# Antibody Fv design against a Persicobacter IPExxxVDY family protein

A lysine on a helix of this Persicobacter IPExxxVDY family protein points into a cluster of acidic side chains on the starting antibody. Every structure and outcome here is a computational prediction, and none comes from an assay.

Target sequence: MKKRRLLVENNYDFQLMGIVAPMRAYKMVWYINQAMRIAFAKQKECTVHPFGREPIDISFYTYEAPYGNYRFIENRAVKSPKGEIHYLIPELKEFDFLLYVQGEMHKDYFERLKNGLEQLSIVHYFKIFEVDRIKAKENLIF

Starting Fv: VH: QVQLQQSGTELKKPGASVKISCKATGYDFTYGDTEWIKQRPGHGLEWIGEIFLDMGLTNYNENFKGKATFTANTSSNTVYMQLSSLTSEDSAVYYCARDVGKYDALYWGQGTLVTVSA VL: DIVMTQSQKFMSTSVGDRVSVTCKASQNIGYDLAWYQEKPGQSPKTLIYSASSRHSGVPDRFTGSASGTDFTLTITNVQSEDLAEYFCQQDSTFHRTFGGGTKLEIK

The two are predicted to dock like this:
Amino acid sequence: MKKRRLLVENNYDFQLMGIVAPMRAYKMVWYINQAMRIAFAKQKECTVHPFGREPIDISFYTYEAPYGNYRFIENRAVKSPKGEIHYLIPELKEFDFLLYVQGEMHKDYFERLKNGLEQLSIVHYFKIFEVDRIKAKENLIF
Amino acid sequence: QVQLQQSGTELKKPGASVKISCKATGYDFTYGDTEWIKQRPGHGLEWIGEIFLDMGLTNYNENFKGKATFTANTSSNTVYMQLSSLTSEDSAVYYCARDVGKYDALYWGQGTLVTVSA
Amino acid sequence: DIVMTQSQKFMSTSVGDRVSVTCKASQNIGYDLAWYQEKPGQSPKTLIYSASSRHSGVPDRFTGSASGTDFTLTITNVQSEDLAEYFCQQDSTFHRTFGGGTKLEIK
Repeated sequence: MKKRRLLVENNYDFQLMGIVAPMRAYKMVWYINQAMRIAFAKQKECTVHPFGREPIDISFYTYEAPYGNYRFIENRAVKSPKGEIHYLIPELKEFDFLLYVQGEMHKDYFERLKNGLEQLSIVHYFKIFEVDRIKAKENLIF
Repeated sequence: QVQLQQSGTELKKPGASVKISCKATGYDFTYGDTEWIKQRPGHGLEWIGEIFLDMGLTNYNENFKGKATFTANTSSNTVYMQLSSLTSEDSAVYYCARDVGKYDALYWGQGTLVTVSA
Repeated sequence: DIVMTQSQKFMSTSVGDRVSVTCKASQNIGYDLAWYQEKPGQSPKTLIYSASSRHSGVPDRFTGSASGTDFTLTITNVQSEDLAEYFCQQDSTFHRTFGGGTKLEIK
């Protein structure tokens, strides 16, 4: 039957990869899709309401796999009309892209991503974060 | 700064082929792709395609499949474009360009004039 | 493919004037638009990226703006060295497309 209003209890028990690469998001995604044989697809931009800040629009890509849902996100928000630069996760502003997996198989899928990305020289480097230790982690769930 | 140096002017006959080089140098060397653009008077600019230097992955504009072929020499940081079966419609200035990434803009080479005449 | 239209092929202006070059995208491209300047005998140079951000070294008399799918490059206090062709370029997808260009002449 019709679901009731839920008290939001977000699960942050997954890992996040911050990626530094000198590429536009659509090229990076195309490259990853070719190299790893997955199918990230661009989604309609989403407006995120960060605590204590103005709303920002976020560009992102998703891929639905069996028992896992992937997200590839541009950390830099879509440029405001005033030209201001804002970030989805400001404490990670040095990272161009944020990548994570949720779902039953999220640990296995994330490990495959890590191993695959280690082989791509276009990725200058990446760093793994425990999401529950990120201050702005609420912004990741949209 | 990344600098892109292209090979010189080419004069060719119809039916021949030509290979244009594009060498990247610079103090702030970065990874990325090399793109090729055709400029013909009165026809504006056309994106030909791109090559990702480190994996040799190529992506061509459909209109140039079979006409243009990209190759690379990674040890010399040089990308090549070969144009085959030249016709007068291939007479143009050809630019290589580098995608700078964070700034959503191209860094252009100096251009290579190709003239095809009987 | 995303078609970029610059309806003004030629514009004539005078030193000190204000001029606006327009570009229209056939679909929503967000702010994924660049403006290039090509002076006679030179390769294109970036003026504006992300629709409104000036590239390094570009005078502040060059400004870019966007409204929906309509994009404008405005040049104030036009100088003689602004004699050039100006073209827009979208980078919303892997297949870049360019406007047809607008030649600016200085009287």

HC and LC denote the heavy and light chains, each numbered sequentially. The lysine, target Lys27, forms salt bridges with HC Asp33, Glu35, Glu50 and Asp99. Beside it, CDR-H2 covers target Trp30 and Tyr31. Each step is compared with the parent, the best design so far.

## Step 1

HC p.Lys102Arg / LC p.Tyr31Asn / LC p.Phe94Tyr has a negative predicted effect. In the parent, HC Lys102 (CDR-H3) pairs with target Asp96, while LC Tyr31 (CDR-L1) and Phe94 (CDR-L3) rest against target Val78 and Tyr26, respectively. The variant has no reliable pose. Losing the ring over Val78 may matter, but no substitution is tested alone.

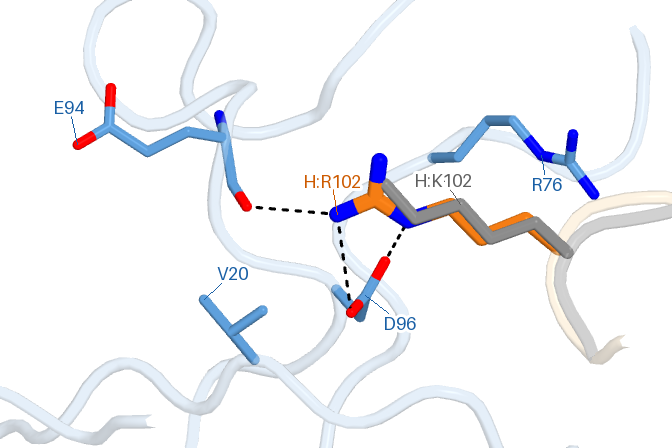
HC p.Lys102Arg near target Arg76 and Asp96, with the old side chain gray, the new one orange and target residues blue. Each close-up shows one of several predicted models, with close polar atoms joined by dashes; the discussion ignores those that don't recur across predictions.

## Step 2

The predicted effect of HC p.Phe52Tyr / LC p.Tyr31Leu is negative. HC Phe52 in CDR-H2 nestles among target Met23, Lys27, Trp30 and Tyr31, where an added hydroxyl may be hard to accommodate. Leucine also removes the LC ring that meets target Val78. Without a dependable pose, either explanation is tentative.

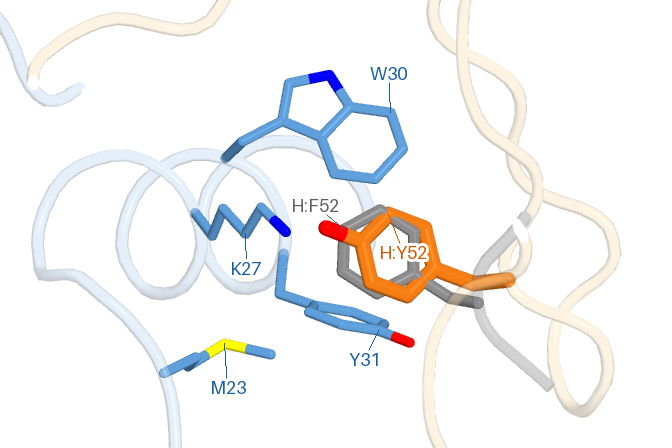
HC p.Phe52Tyr among target Met23, Lys27, Trp30 and Tyr31.

## Step 3

HC p.Asp54Gly / HC p.Leu57Ile, both in CDR-H2, gives a strongly negative predicted effect. The parent's Asp54 hydrogen-bonds to target Tyr31, Ser121 and the backbone of the Ser121–Ile122 loop, and its Leu57 lies against target Trp30 and Tyr31. The variant cannot be placed confidently. Glycine has no side chain to make those bonds, a plausible cause.

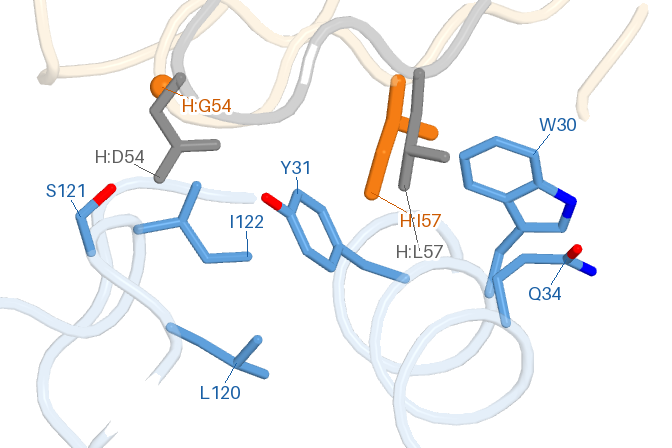
HC p.Asp54Gly / HC p.Leu57Ile near target Trp30, Tyr31 and Ser121, with the variant overlaid on the parent's pose.

## Step 4

For HC p.Asp33Leu / LC p.Ser53Gly, the predicted effect is strongly negative. Leucine replaces a CDR-H1 charge partner of target Lys27, and glycine removes the CDR-L2 hydroxyl bonded to target Lys79. No trustworthy pose emerges, perhaps because a greasy side chain compensates the lysine's charge poorly.

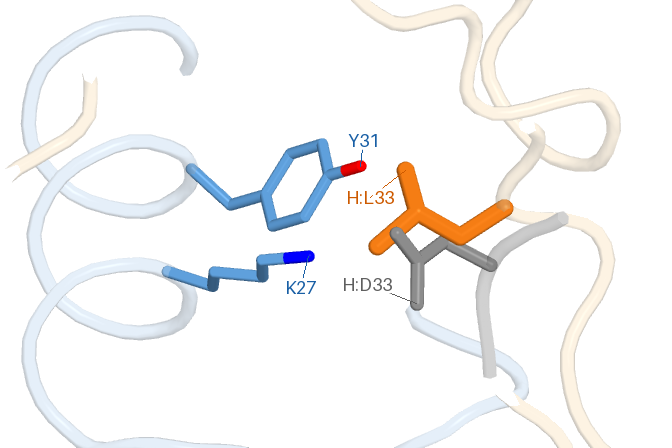
HC p.Asp33Leu beside target Lys27 and Tyr31.

## Step 5

HC p.Tyr31Val / HC p.Thr58Pro / LC p.Ser52Gly is about neutral in predicted effect, so the parent stays. HC position 31 (CDR-H1) trades packing against target His124 for a faint touch on Pro22. HC position 58 (CDR-H2) grazes target Trp30 before and after, and LC position 52 (CDR-L2) loses marginal contact with target Lys79. These contacts seem to contribute little in this parent.

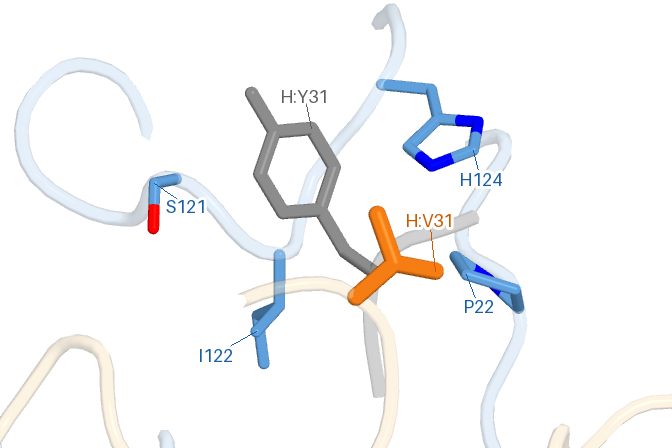
HC p.Tyr31Val near target Pro22 and His124.

## Step 6

With HC p.Lys102Arg / LC p.Gly30Lys / LC p.Thr93Asp, the predicted effect is strongly positive, and this becomes the parent. HC Arg102 keeps the salt bridge to target Asp96 and adds packing on Pro22, despite the nearby like charge of Arg76. LC Lys30 (CDR-L1) forms a salt bridge with target Glu45, where glycine had no stable contact. LC Asp93 (CDR-L3) gives up a backbone hydrogen bond to target Tyr26 and only brushes Tyr26 and Lys42.

Better charge matching is a reasonable explanation. The same arginine appears in step 1, however, so it does not ensure a gain.

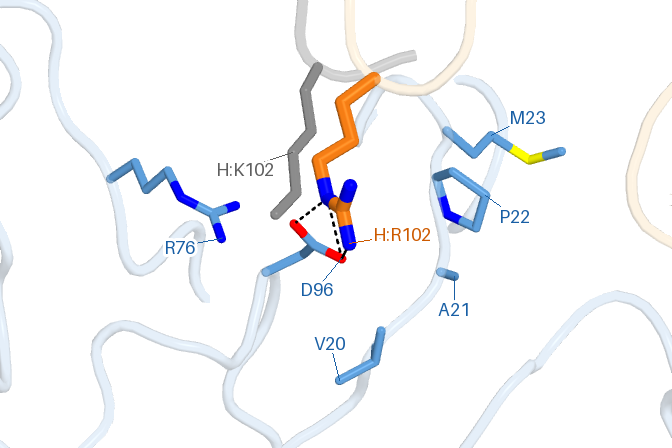
HC p.Lys102Arg near target Pro22, Arg76 and Asp96.

## Step 7

A strongly negative predicted effect follows HC p.Met55Leu / HC p.Arg102Phe / LC p.Lys30Arg. Phenylalanine cannot pair with target Asp96 as arginine does. The other substitutions reshape the CDR-H2 contact with target Tyr31 and the LC partner of target Glu45, while keeping their chemical character. The lost charge is a likely contributor, though the pose is too uncertain to confirm it.

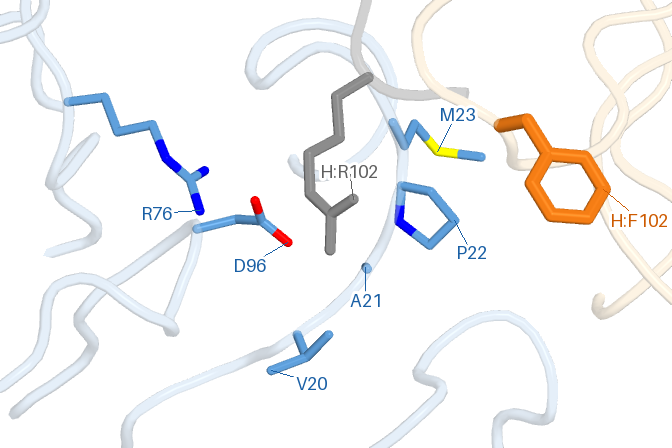
HC p.Arg102Phe near target Pro22, Arg76 and Asp96, with the variant overlaid on the parent's pose.

## Step 8

HC p.Gly101Asp / HC p.Arg102Tyr / LC p.Phe94Tyr has a strongly negative predicted effect. HC Tyr102 still meets target Pro22 but loses Asp96, and HC Asp101 lacks glycine's light contact with target Pro22 and Met23. LC position 94 skims target Tyr26 either way. The salt bridge from HC Asp99 to target Lys27 also disappears, suggesting that the more acidic CDR-H3 fits poorly.

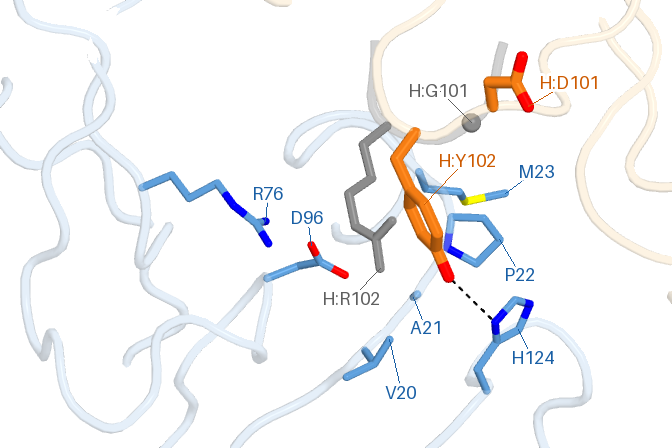
HC p.Gly101Asp / HC p.Arg102Tyr near target Pro22, Met23 and Asp96.

## Step 9

The predicted effect is negative for HC p.Leu57Ile / LC p.Ser52His. HC Ile57 retains target Trp30, Tyr31 and Gln34 and reaches Ala35. LC His52 keeps serine's hydrogen bond to the target Pro81 backbone and adds packing there. These fuller contacts do not explain the decline.

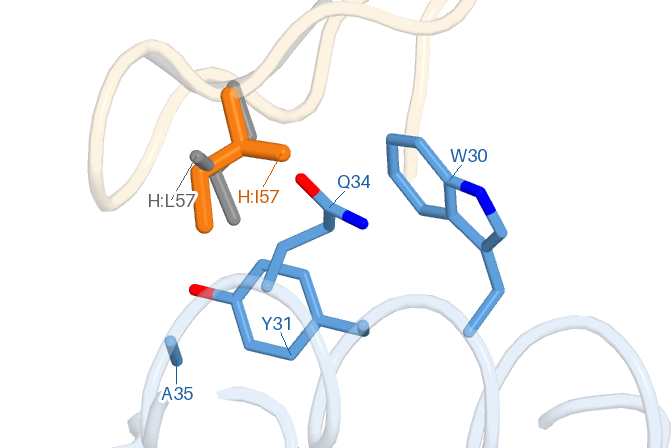
HC p.Leu57Ile against target Trp30, Tyr31, Gln34 and Ala35.

## Step 10

HC p.Tyr31Phe / HC p.Asp104Ile produces a large negative predicted effect. HC Tyr31 lies against target Ser121 in this parent, but phenylalanine finds no lasting contact. In CDR-H3, Asp104 grazes target Arg24, and isoleucine grazes Arg24, Tyr26 and Lys27. Removing an acid near this basic patch may be costly, even though CDR-L3 gains contacts with target Tyr26 and Trp30.

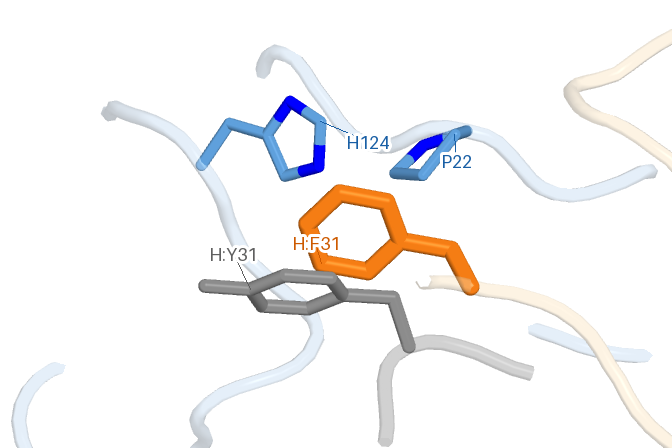
HC p.Tyr31Phe near target Pro22 and His124, with the parent overlaid on the new pose.

## Step 11

For HC p.Asn59Arg / LC p.Phe94Asn, the predicted effect is negative. HC position 59 (CDR-H2) still sits against target Trp30, and LC position 94 still hardly reaches target Tyr26. Elsewhere, LC Asp91 loses hydrogen bonds to target Arg24 and Tyr26, and HC Arg102 leaves target Pro22. The cost may therefore be indirect.

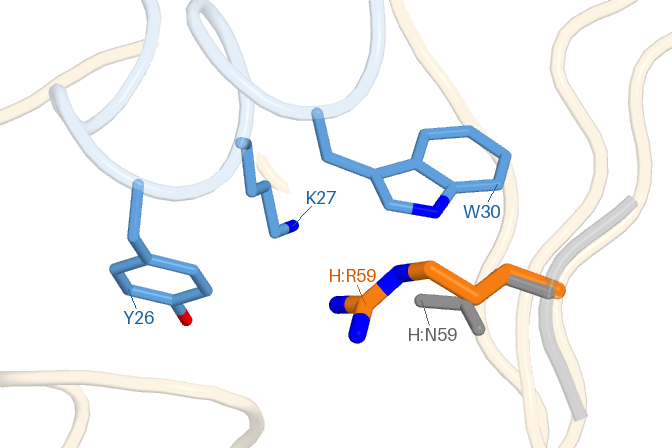
HC p.Asn59Arg near target Tyr26, Lys27 and Trp30.

## Step 12

HC p.Met55Ile / HC p.Leu57Ala has a positive predicted effect and is carried forward. Ile55 keeps methionine's contact with target Tyr31 and adds Ala35, while Ala57 releases target Tyr31 but holds Trp30 and Gln34. HC Phe52 regains packing on target Lys27, although HC Asp54 loses a hydrogen bond to target Ser121 and HC Arg102 slips off target Pro22. A branched side chain paired with a small one may seat CDR-H2 better on the helix.

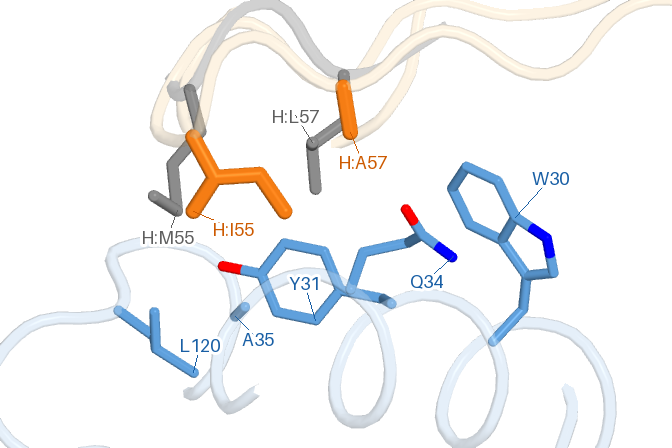
HC p.Met55Ile / HC p.Leu57Ala against target Trp30, Tyr31, Gln34 and Ala35.

## Step 13

LC p.Asp91Asn / LC p.Ser92Ala, both in CDR-L3, gives a negative predicted effect. Asn91 hydrogen-bonds with target Arg24 and Tyr26 but cannot keep aspartate's salt bridge to Arg24. Position 92 remains at the edge of target Tyr26, and LC Lys30 loses a hydrogen bond to target Ser59. Neutral bonds seem an inadequate replacement for the charge pair.

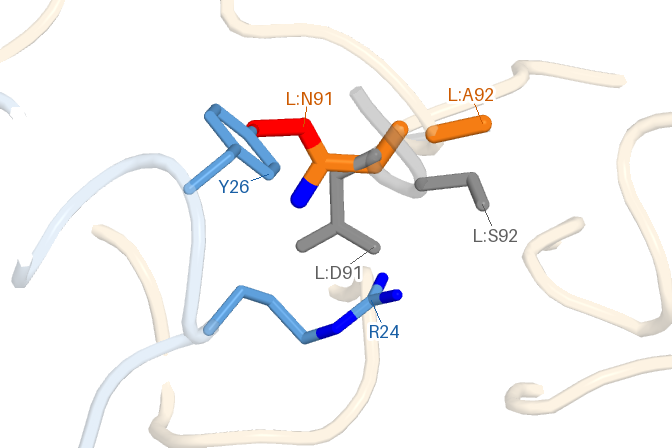
LC p.Asp91Asn / LC p.Ser92Ala beside target Arg24 and Tyr26.

## Step 14

The predicted effect of HC p.Thr30Tyr / LC p.Phe94Tyr is positive, making it the parent. HC Thr30 (CDR-H1) only brushes target Ser121 and Ile122, whereas Tyr30 hydrogen-bonds to Ser121 through its backbone. HC Asp54 recovers its bond to that serine, and HC Arg102 gains a backbone-to-backbone bond with target Pro22. LC Tyr94 stays marginal at target Tyr26. The gain may reflect better loop placement more than either new side chain's own contacts.

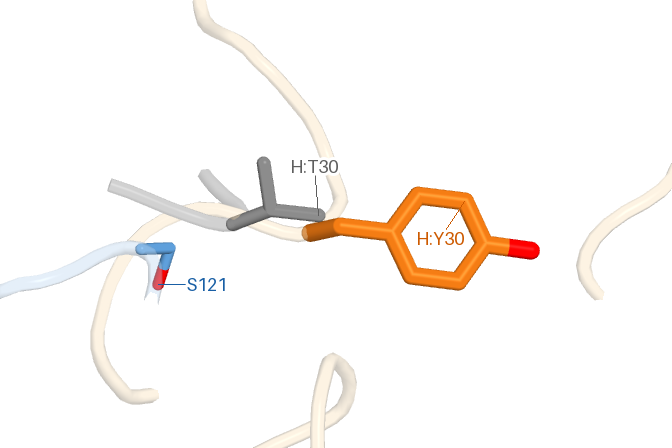
HC p.Thr30Tyr beside target Ser121.

## Step 15

HC p.Tyr31Gln / HC p.Phe52Leu / LC p.Tyr94Phe has a strongly negative predicted effect. HC Gln31 preserves the hydrogen bond to target His124 and meets Pro22, but leaves Ser121 and Ile122. HC Leu52 keeps target Trp30 and Tyr31 while losing Lys27 and Ile122, and the HC Tyr30 bond to target Ser121 goes too. LC Phe94 packs more fully on target Tyr26 and Trp30, apparently too little to offset the loosened hold on the Ser121 loop.

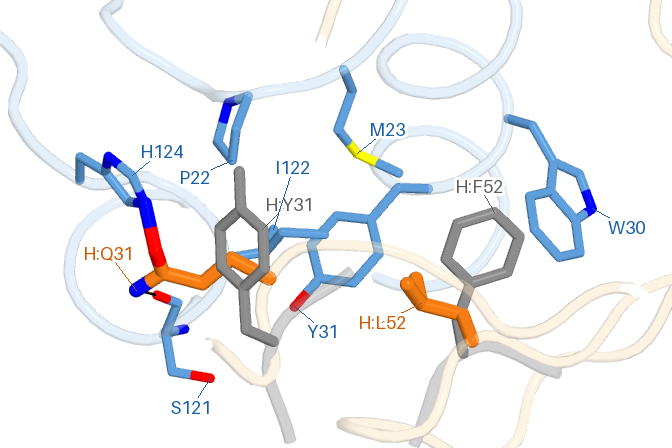
HC p.Tyr31Gln / HC p.Phe52Leu near target Trp30, Tyr31, Ser121 and His124, with the parent overlaid on the new pose.

## The resulting design

The best design comes from step 14 and retains the substitutions of steps 6 and 12. Its interface is modelled with confidence, and its predicted binding is far better than the start's.

Final Fv: VH: QVQLQQSGTELKKPGASVKISCKATGYDFYYGDTEWIKQRPGHGLEWIGEIFLDIGATNYNENFKGKATFTANTSSNTVYMQLSSLTSEDSAVYYCARDVGRYDALYWGQGTLVTVSA VL: DIVMTQSQKFMSTSVGDRVSVTCKASQNIKYDLAWYQEKPGQSPKTLIYSASSRHSGVPDRFTGSASGTDFTLTITNVQSEDLAEYFCQQDSDYHRTFGGGTKLEIK

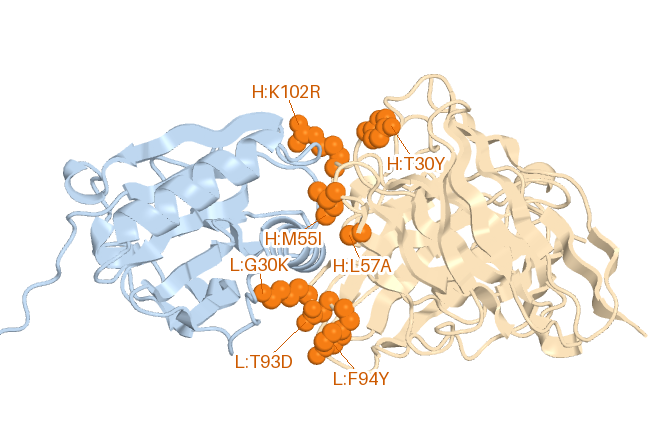
The final complex, with the target pale blue, the binder pale orange and side chains that differ from the start as orange spheres.

## What the target wants

The predictions favor matched charges: acids at HC 33, 35, 50 and 99 around target Lys27, acids at LC 32 and 91 for target Arg24, LC Asp93 for target Lys42, and LC Lys30 for target Glu45. They also favor a basic residue at HC 102, although its salt bridge with target Asp96 is absent from the final model.

On the helix bearing target Trp30 and Tyr31, they favor HC Phe52 with Ile55 and a small Ala57. The target Ser121 loop suits hydrogen bonds from HC Asp54 and the CDR-H1 backbone, with HC Tyr31 reaching target His124.

The changes to avoid are removing these acids, putting an aromatic at HC 102, and replacing HC Phe52 or LC Tyr31. Because substitutions are always tested in groups, each single-position preference remains an inference.